Designing a minibinder for a ribosomal protein acetyltransferase

A lone tryptophan stands out in the site studied here, among a mixture of charged, polar and other hydrophobic residues. The site belongs to [ribosomal protein bS18]-alanine N-acetyltransferase, the target of an 87-residue helical minibinder. All structures and effects on binding described here come from a structure prediction model, and none has been measured in a laboratory.

Target sequence: MSATVTLRLATASDLDAIDALETATFPSDAWSREAIASELASAHTHYLVAVDETDAVLGYAGLLAPRGSGQGDIQTIAVAEHARRRGIGATLLDTLLAEARARDAREVFLEVRADNPGAEALYVTRGFERIAVRPAYYQPDGVDAVVMKAELT

Starting binder: GEISEKEREKMERLAGLFKKQGKPSAEIIEELANEAKSLKEFALKAVEAMKDKLDETTRKRIENYAPFLDDDAIFNQMERLIRLLPR

Predicted complex (target, then binder):
């Protein structure tokens, strides 16, 4: 019934919902609304929303993968608290990795908070491995950032 | 390259964020904003000036992206970087 989740490209009409979810998910390091709008409009990115049957946004994710660069970055993945543990994050990630492959990216990078081992575990199952640690990168709480990379074939 | 008014505004906004947030090398970044002939040149020089605060992988990723990005995308990547840098 309300268990159906659909992924689609994010558009400018999703900006309010994405901004709200970004602020709720990353209260100390959220992107500005203007930056989000610019990334949604960019030819170099690929932003998705996960929506329910009413088109309500349950999550979103974004890839930066400029064609010709050979690389991509998973810039963000966020799922609303009430929608977590339904595989939405994994589905968003898998769809972005497929897009990175379609753009001929040979490697994809991301950063994950060290205090989020569940997210790191998901990334490991998708072929990401740690390549660096930035101590006390996230402020003001002083959490390390773990930089991870996956090679795409 | 001739610098557009919007491009200079973006450089000034980024340099202002460095200074306002107390980020390292703010004086060098401000000087780079005054001297750079493009937003791309500014971004690359700023990343180099911050190399002691960035892991080599992050620096190289930004350098690899820069030839393929327009000014709005460069601004966004720099703004994201500034917000995440330690003080």
């Amino acid at each position: 019934m309300s268990a159906t989740v659909t992924l689609r490209l994010a558009t400018a009409s999703d900006l309010d919902a994405i901004d709200a979810l970004e602020t709720a998910t990353f209260p100390s390091d959220a992107w500005s609304r203007e930056a989000i709008a610019s990334e949604l409009a960019s030819a170099h990115t690929h932003y998705l929303v996960a929506v329910d049957e009413t088109d309500a946004v349950l999550g979103y994710a974004g890839l930066l993968a400029p064609r010709g660069s050979g690389q991509g970055d998973i810039q963000t993945i966020a799922v609303a608290e009430h929608a977590r543990r339904r595989g939405i994050g994994a589905t968003l990630l898998d769809t972005l990795l497929a897009e990175a492959r379609a753009r001929d990216a040979r490697e994809v990078f991301l950063e994950v908070r060290a205090d989020n081992p569940g997210a790191e575990a998901l990334y490991v199952t998708r072929g990401f491995e740690r390549i660096a640690v930035r101590p006390a990168y996230y402020q003001p709480d002083g959490v390390d950032a773990v930089v991870m990379k996956a090679e795409l074939t | 390259g001739e610098i557009s008014e919007k491009e200079r505004e973006k450089m000034e906004r980024l340099a202002g964020l460095f200074k306002k947030q107390g980020k390292p090398s703010a004086e060098i970044i401000e000087e780079l904003a005054n001297e750079a002939k493009s937003l791309k040149e500014f971004a690359l020089k700023a990343v180099e000036a911050m190399k002691d605060k960035l892991d080599e992988t992050t620096r190289k990723r930004i350098e690899n992206y820069a030839p393929f990005l327009d000014d709005d995308a460069i601004f966004n990547q720099m703004e994201r970087l500034i917000r995440l840098l330690p003080r």

At the start, the binder's fourth helix sets Arg61 against target Asp73 and Glu111, and Tyr65 against target Leu64 and Pro66. The following loop and the fifth helix add further contacts. Each mutant is made from the current lead, meaning the best design so far, and compared with it. Residues belong to the binder unless marked as the target's.

Problem: Does L32A/F68Y/L84E bring about stronger predicted binding than that of the starting design?

Solution: No, predicted binding roughly matches that of the start, which remains the current lead. Tyr68 keeps the phenylalanine's contacts with target Gly68 and Ser69 and adds a hydrogen bond to that glycine's backbone. Glu84 lies against target Tyr137, as leucine does, and also hydrogen-bonds to it. Position 32 makes no lasting contact either way. Tyr65 loses a hydrogen bond to target Asp73, so gains and losses may cancel.

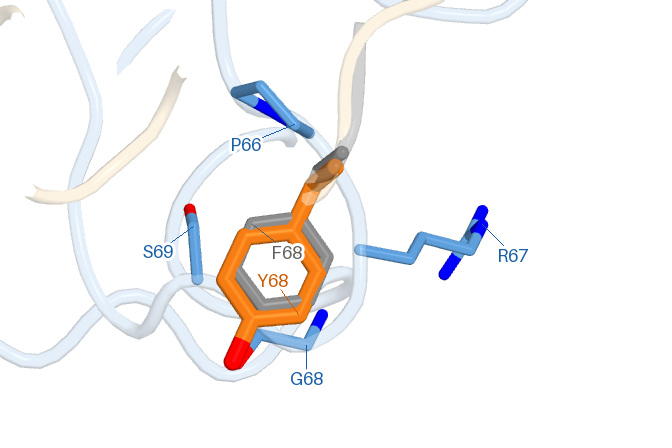
F68Y beside target Pro66, Arg67, Gly68 and Ser69, with the old side chain in gray, the new one in orange and target residues in blue. Throughout, dashed lines are the polar contacts of just the one model drawn; the text goes by what most predictions agree on, which may be fewer bonds.

Problem: In which direction does R61V push predicted binding?

Solution: Downward. Arg61 forms salt bridges with target Asp73 and Glu111, and its backbone hydrogen-bonds to target Gln71. Valine retains only the contact with target Phe109. A short, uncharged side chain cannot pair with the two carboxylates, which probably explains the loss. Arg61 stays.

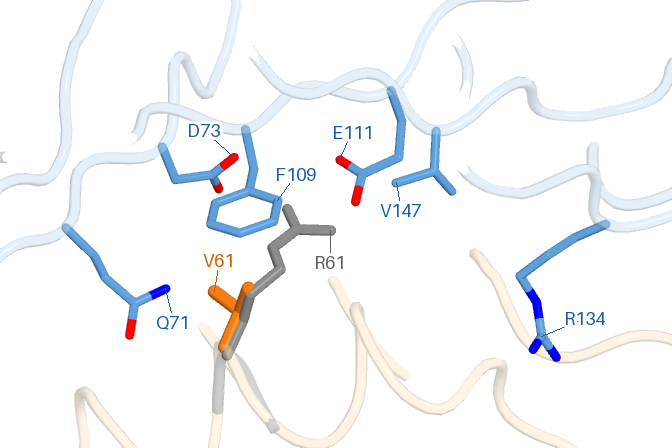
R61V among target Gln71, Asp73, Phe109 and Glu111.

Problem: Does L81K/L84E lose or gain predicted affinity relative to the current lead?

Solution: It gains a great deal in the model and becomes the current lead. Leu81, in the fifth helix, has no stable partner, whereas lysine forms a salt bridge with target Glu111 and a backbone hydrogen bond to target Tyr137. Glu84 adds its own hydrogen bond to that tyrosine. These bonds apparently outweigh the like charges nearby, target Arg134 for the lysine and target Asp29 for the glutamate. L84E also occurs in the neutral first mutant, which hints at a role for Lys81 without isolating it.

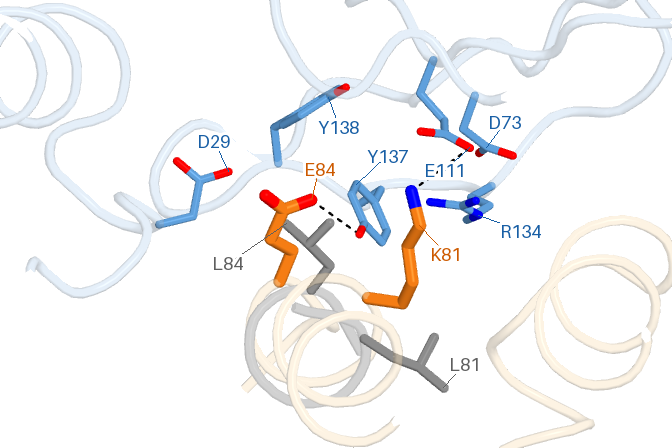
L81K and L84E with target Asp29, Glu111, Arg134 and Tyr137.

Problem: Is the L39V mutant predicted to bind better than, worse than or the same as the current lead?

Solution: Worse, so Leu39 stays. Neither side chain at this third-helix position keeps in touch with the target. The smaller, beta-branched valine may disturb the binder's own packing. Elsewhere Thr58 loses its hold on target Arg134 while other contacts form, so the interface offers no clear explanation.

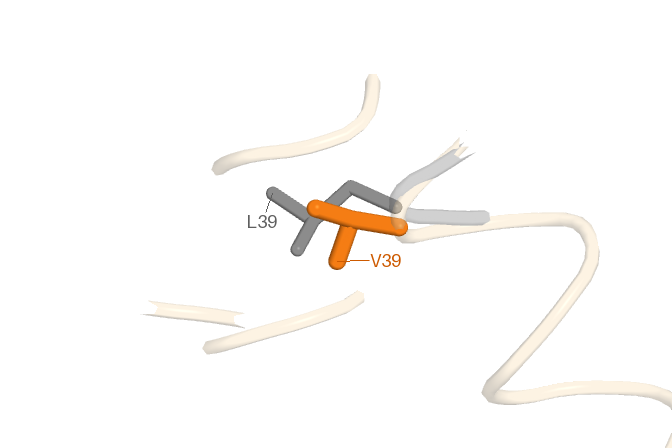
L39V, with no target residue near enough to draw.

Problem: Is predicted binding enhanced by T57E/R61Y?

Solution: No, it is greatly diminished, and the mutant is dropped. Tyr61 rests on target Leu64 and Asp73 but gives up both of arginine's salt bridges. Position 57, on the same helix, trades target Ile131 for target Arg134, and the binder shifts. As with R61V, removing the positive charge is a likely cause, though Glu57 may contribute.

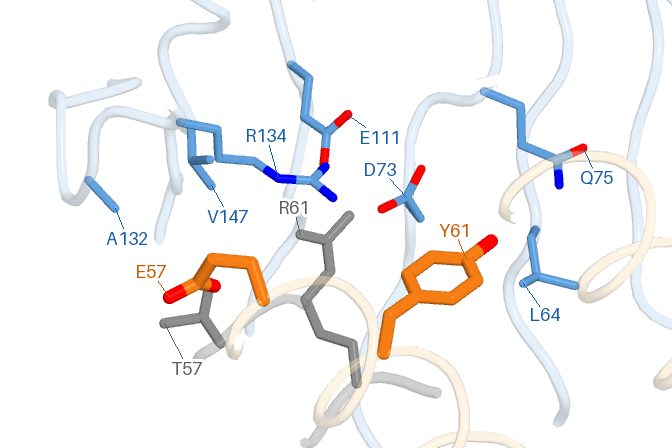
T57E and R61Y with target Leu64, Asp73, Glu111 and Arg134.

Problem: What does K81L/E84K/P86R do to predicted affinity?

Solution: It lowers it, and the current lead stands. Returning to Leu81 removes a salt bridge with target Glu111. Lys84 still touches target Tyr137 but lacks the glutamate's hydrogen bond, and position 86 only grazes the target before and after. Undoing the recently gained polar contacts plausibly accounts for the decline.

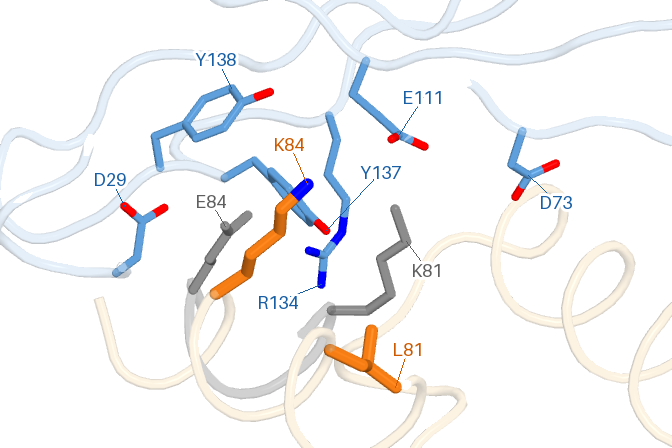
K81L and E84K with target Asp29, Glu111, Arg134 and Tyr137.

Problem: Does I74L bring about stronger computed binding than that of the current lead?

Solution: No, the two come out about level, and the mutation is not kept. In this pose neither isoleucine nor leucine at this fifth-helix position has a lasting target contact, so the conservative swap seems to have little to act on.

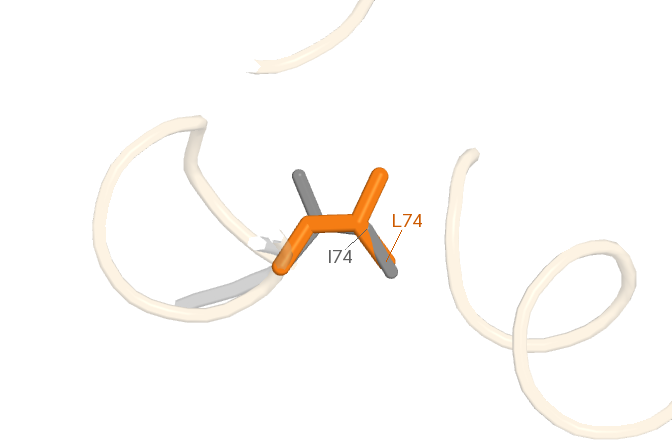
I74L, with no target residue close enough to show.

Problem: In which direction does F68M/Q77A push modelled binding?

Solution: Steeply downward, so both mutations are discarded. Met68 preserves the phenylalanine's contacts with target His44, Pro66, Gly68 and Ser69. Gln77, in the fifth helix, touches target Leu64 and hydrogen-bonds to target Gln75, while alanine does neither. Tyr65 also loses its bond to the backbone of target Asp73. The contacts point toward Q77A, but losing the aromatic ring at 68 may matter too.

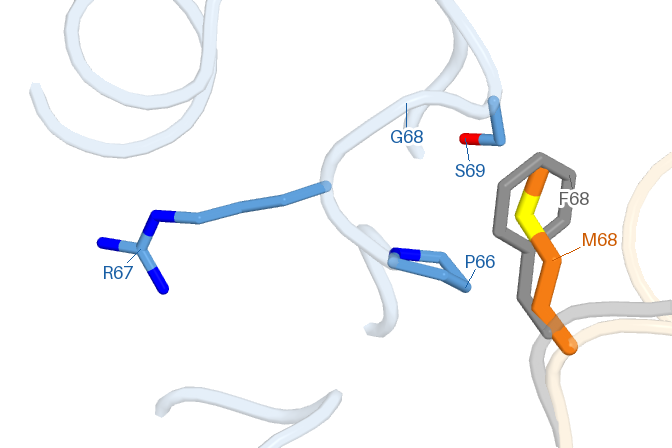
F68M beside target Pro66, Arg67, Gly68 and Ser69.

Problem: Is S4T/T57V expected to lose or gain affinity?

Solution: Neither, and the current lead is retained. Position 4 does not engage the target in either form. Val57 keeps threonine's contact with target Ile131 and adds target Phe109, while Thr58 stops packing against target Arg134. Valine is close to threonine in shape, which may be why this hydrophobic patch accepts both.

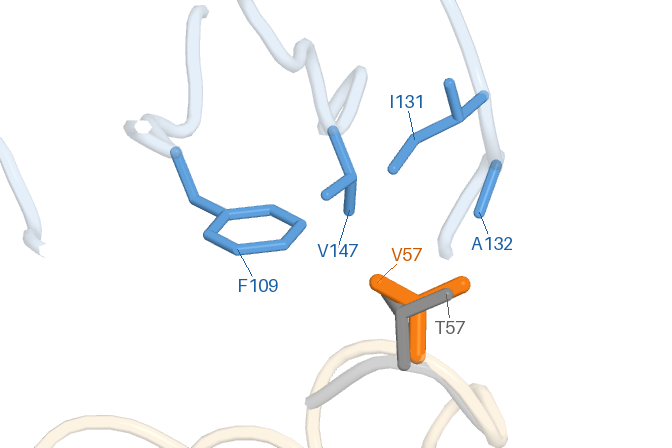
T57V with target Phe109, Ile131, Ala132 and Val147.

Problem: Is L69F/P86Q better, worse or the same for predicted binding?

Solution: Worse, and it is set aside. Leu69, in the loop after the fourth helix, nestles against target His44 and Leu64, but phenylalanine holds neither contact. Gln86 loses the proline's faint touch on the target, and the binder moves. The larger ring may fit poorly at 69, although the two mutations are not tested separately.

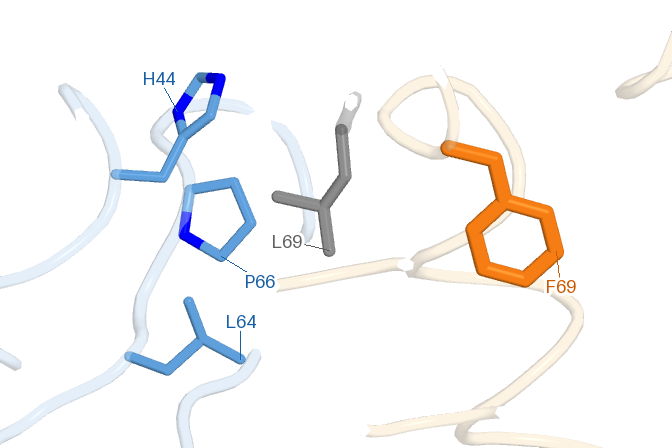
L69F with target His44, Leu64 and Pro66.

Problem: Is modelled binding enhanced by A43V?

Solution: Yes, it is enhanced, and this mutant becomes the current lead. Position 43, in the third helix, has no regular target contact as alanine or valine, yet the binder settles differently. Tyr65 gains a hydrogen bond to the backbone of target Leu64, Phe68 packs against target His44, and Thr57 moves from target Ile131 to target Phe109. Asp55 gives up its salt bridge with target Arg134. The extra bulk presumably acts indirectly, by adjusting how the binder's helices fit together.

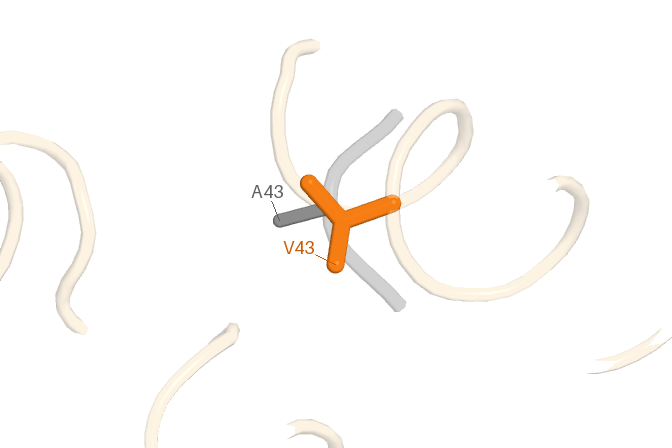
A43V, with the old binder overlaid on the new pose and no target residue near enough to draw.

Problem: What does F68L do to computed affinity?

Solution: It lowers it, so Phe68 stays. The ring spans target His44, Pro66 and Ser69, whereas leucine reaches only the first two. Tyr65 also loses target Ser69 and its bond to the backbone of target Leu64. This single mutation suggests that the target's loops prefer a broad aromatic face to a smaller aliphatic group.

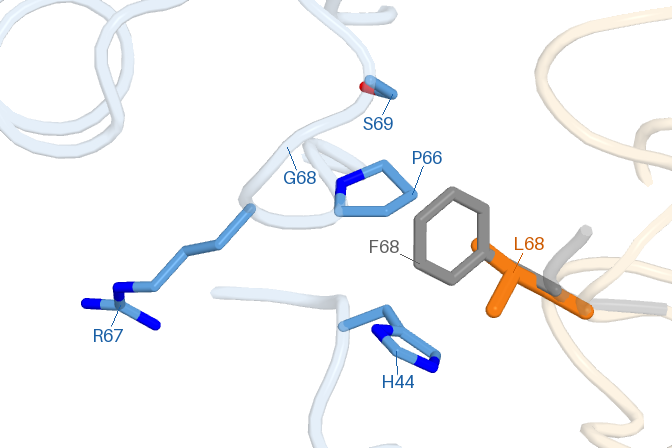
F68L with target His44, Pro66 and Ser69.

Problem: Does I29V/A33K/F68Y bring about stronger predicted binding than that of the current lead?

Solution: No, predicted binding is about equal, and nothing is carried forward. Positions 29 and 33, in the second helix, stay out of the interface. Tyr68 preserves the ring's packing and adds hydrogen bonds to the backbone of target Arg67 and Ser69, while Glu84 loses its bond to target Tyr137. The new bonds may be worth little because they replace bonds to water.

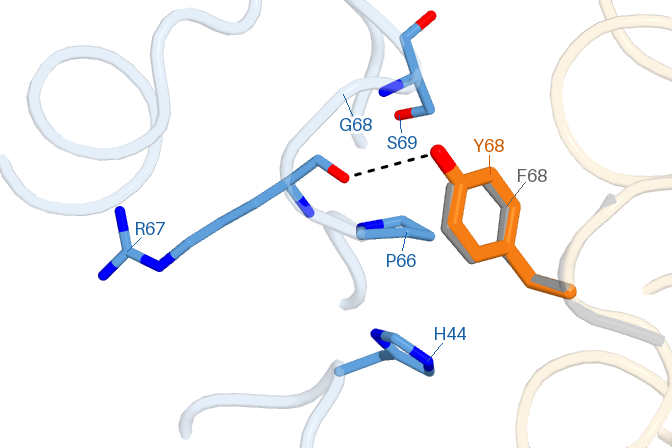
F68Y with target His44, Pro66, Arg67 and Ser69.

Problem: In which direction does L39V/F68Y push predicted binding?

Solution: Far downward, and the current lead stands. Position 39 still has no target partner, but the binder shifts. Residue 68 exchanges packing against target His44 for a backbone hydrogen bond and now also engages target Gly68. Tyr65 loses its bond to target Leu64, and Asp71 its bond to target Ser42. Since L39V is unfavorable alone and F68Y appears in two neutral mutants, valine is the likelier cause, though the combination may matter.

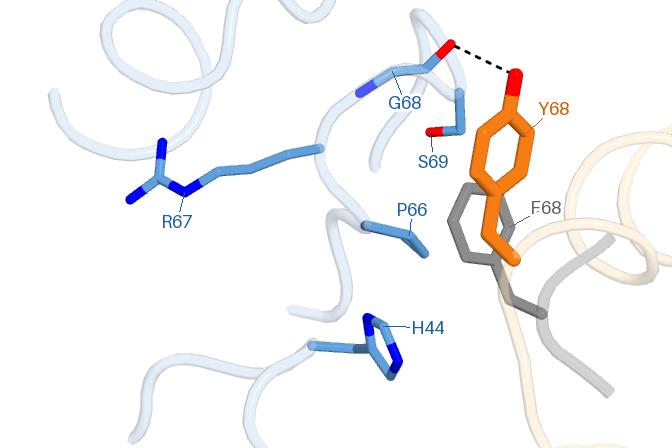
F68Y with target His44, Pro66, Gly68 and Ser69.

Problem: Does I62L/I74L/E84V lose or gain predicted affinity?

Solution: It gains, and all three mutations enter the current lead. Glu84 has a salt bridge with target Arg134 and a hydrogen bond to target Tyr137, but sits near the like charge of target Glu111. Valine removes that repulsion, lies against target Arg134, Pro135 and Tyr137, and bonds to the arginine through its backbone. Position 74 now touches target His44, Leu64 and Pro66 as either isoleucine or leucine, while position 62 has no lasting contact in either form. E84V changes the contacts most, but its share of the gain is not isolated.

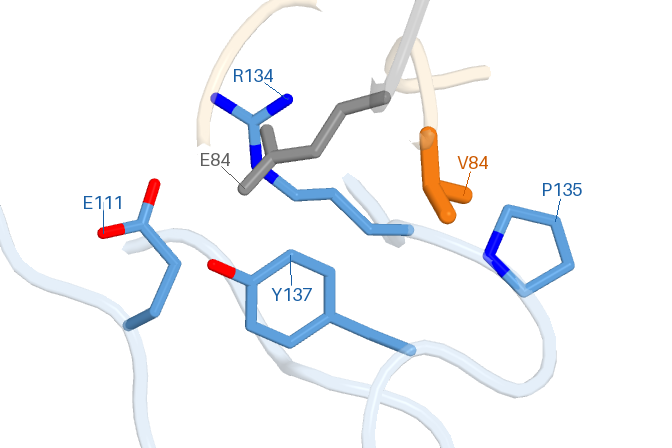
E84V with target Glu111, Arg134, Pro135 and Tyr137.

Problem: Is R87E predicted to bind better than, worse than or the same as the current lead?

Solution: Worse, so Arg87 stays. This terminal arginine leans on target Pro135 and shares a backbone-to-backbone hydrogen bond with target Val133. Glutamate loses both, and Lys81 loses its backbone bond to target Arg134. Arg87 makes no salt bridge, so its long side chain may serve mainly to hold the binder's tail in place.

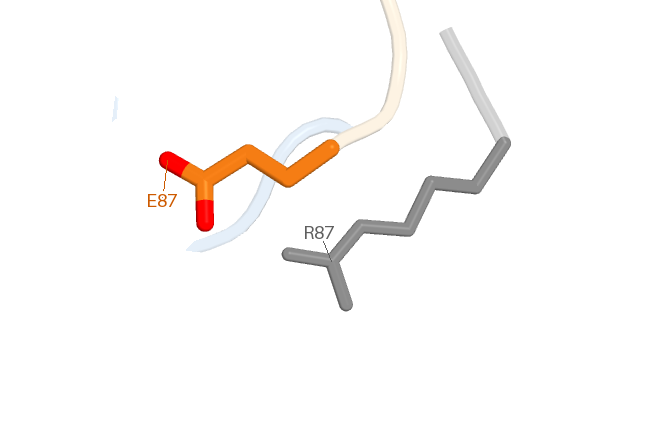
R87E, with the old binder overlaid on the new pose and no target residue close enough to show.

Problem: Is computed binding enhanced by F68E/L85H/R87H?

Solution: No, it is sharply diminished, and the mutant is rejected. Glu68 stays beside target Pro66 and Ser69 but meets target His44 through a backbone bond instead of ring packing. Position 85 moves from brushing target Val133, Arg134 and Pro135 to resting on target Gln139, and His87 loses the arginine's hold on target Val133 and Pro135. The whole binder shifts, probably because both its loop and its tail are disturbed.

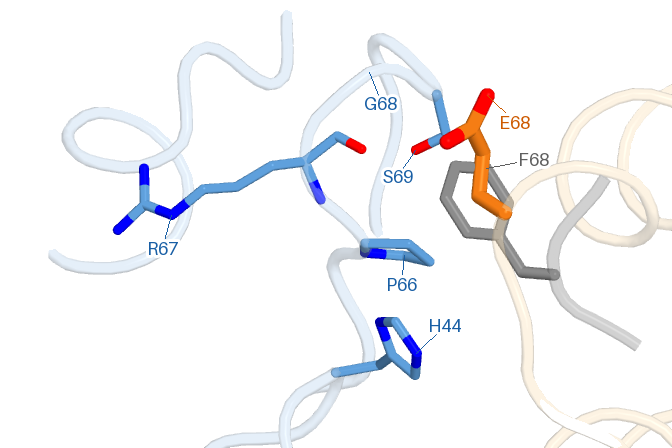
F68E with target His44, Pro66, Gly68 and Ser69.

The best design overall carries A43V/I62L/I74L/L81K/L84V relative to the start. It is predicted to bind far better, and its interface is modelled with confidence.

Final binder: GEISEKEREKMERLAGLFKKQGKPSAEIIEELANEAKSLKEFVLKAVEAMKDKLDETTRKRLENYAPFLDDDALFNQMERKIRVLPR

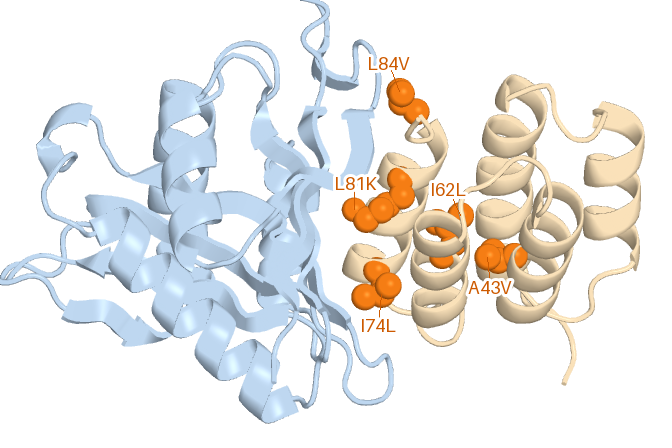
The final complex, with the target in pale blue, the binder in pale orange and side chains that differ from the start as orange spheres.

The predictions favor long, positively charged side chains at binder positions 61 and 81, both paired with target Asp73 and Glu111. They also favor aromatic rings against the target's loops, with Phe68 covering target His44, Pro66 and Ser69 and tyrosine offering no clear advantage there. Tyr65 makes extensive contacts alongside it, though it is never varied. The best design also has an aliphatic residue at 74 and a glutamine at 77 that hydrogen-bonds to target Asp73 and Gln75. In its tail, a compact hydrophobic Val84 and a long Arg87 follow the target from Val133 to Tyr137.

Away from the interface, the predictions prefer leucine at 39 and valine at 43. They argue against removing the charge at 61, replacing the ring at 68 with leucine, shortening Leu39 to valine, or ending the chain in glutamate. Evidence from combined mutations also cautions against losing Lys81, trimming Gln77 or enlarging Leu69.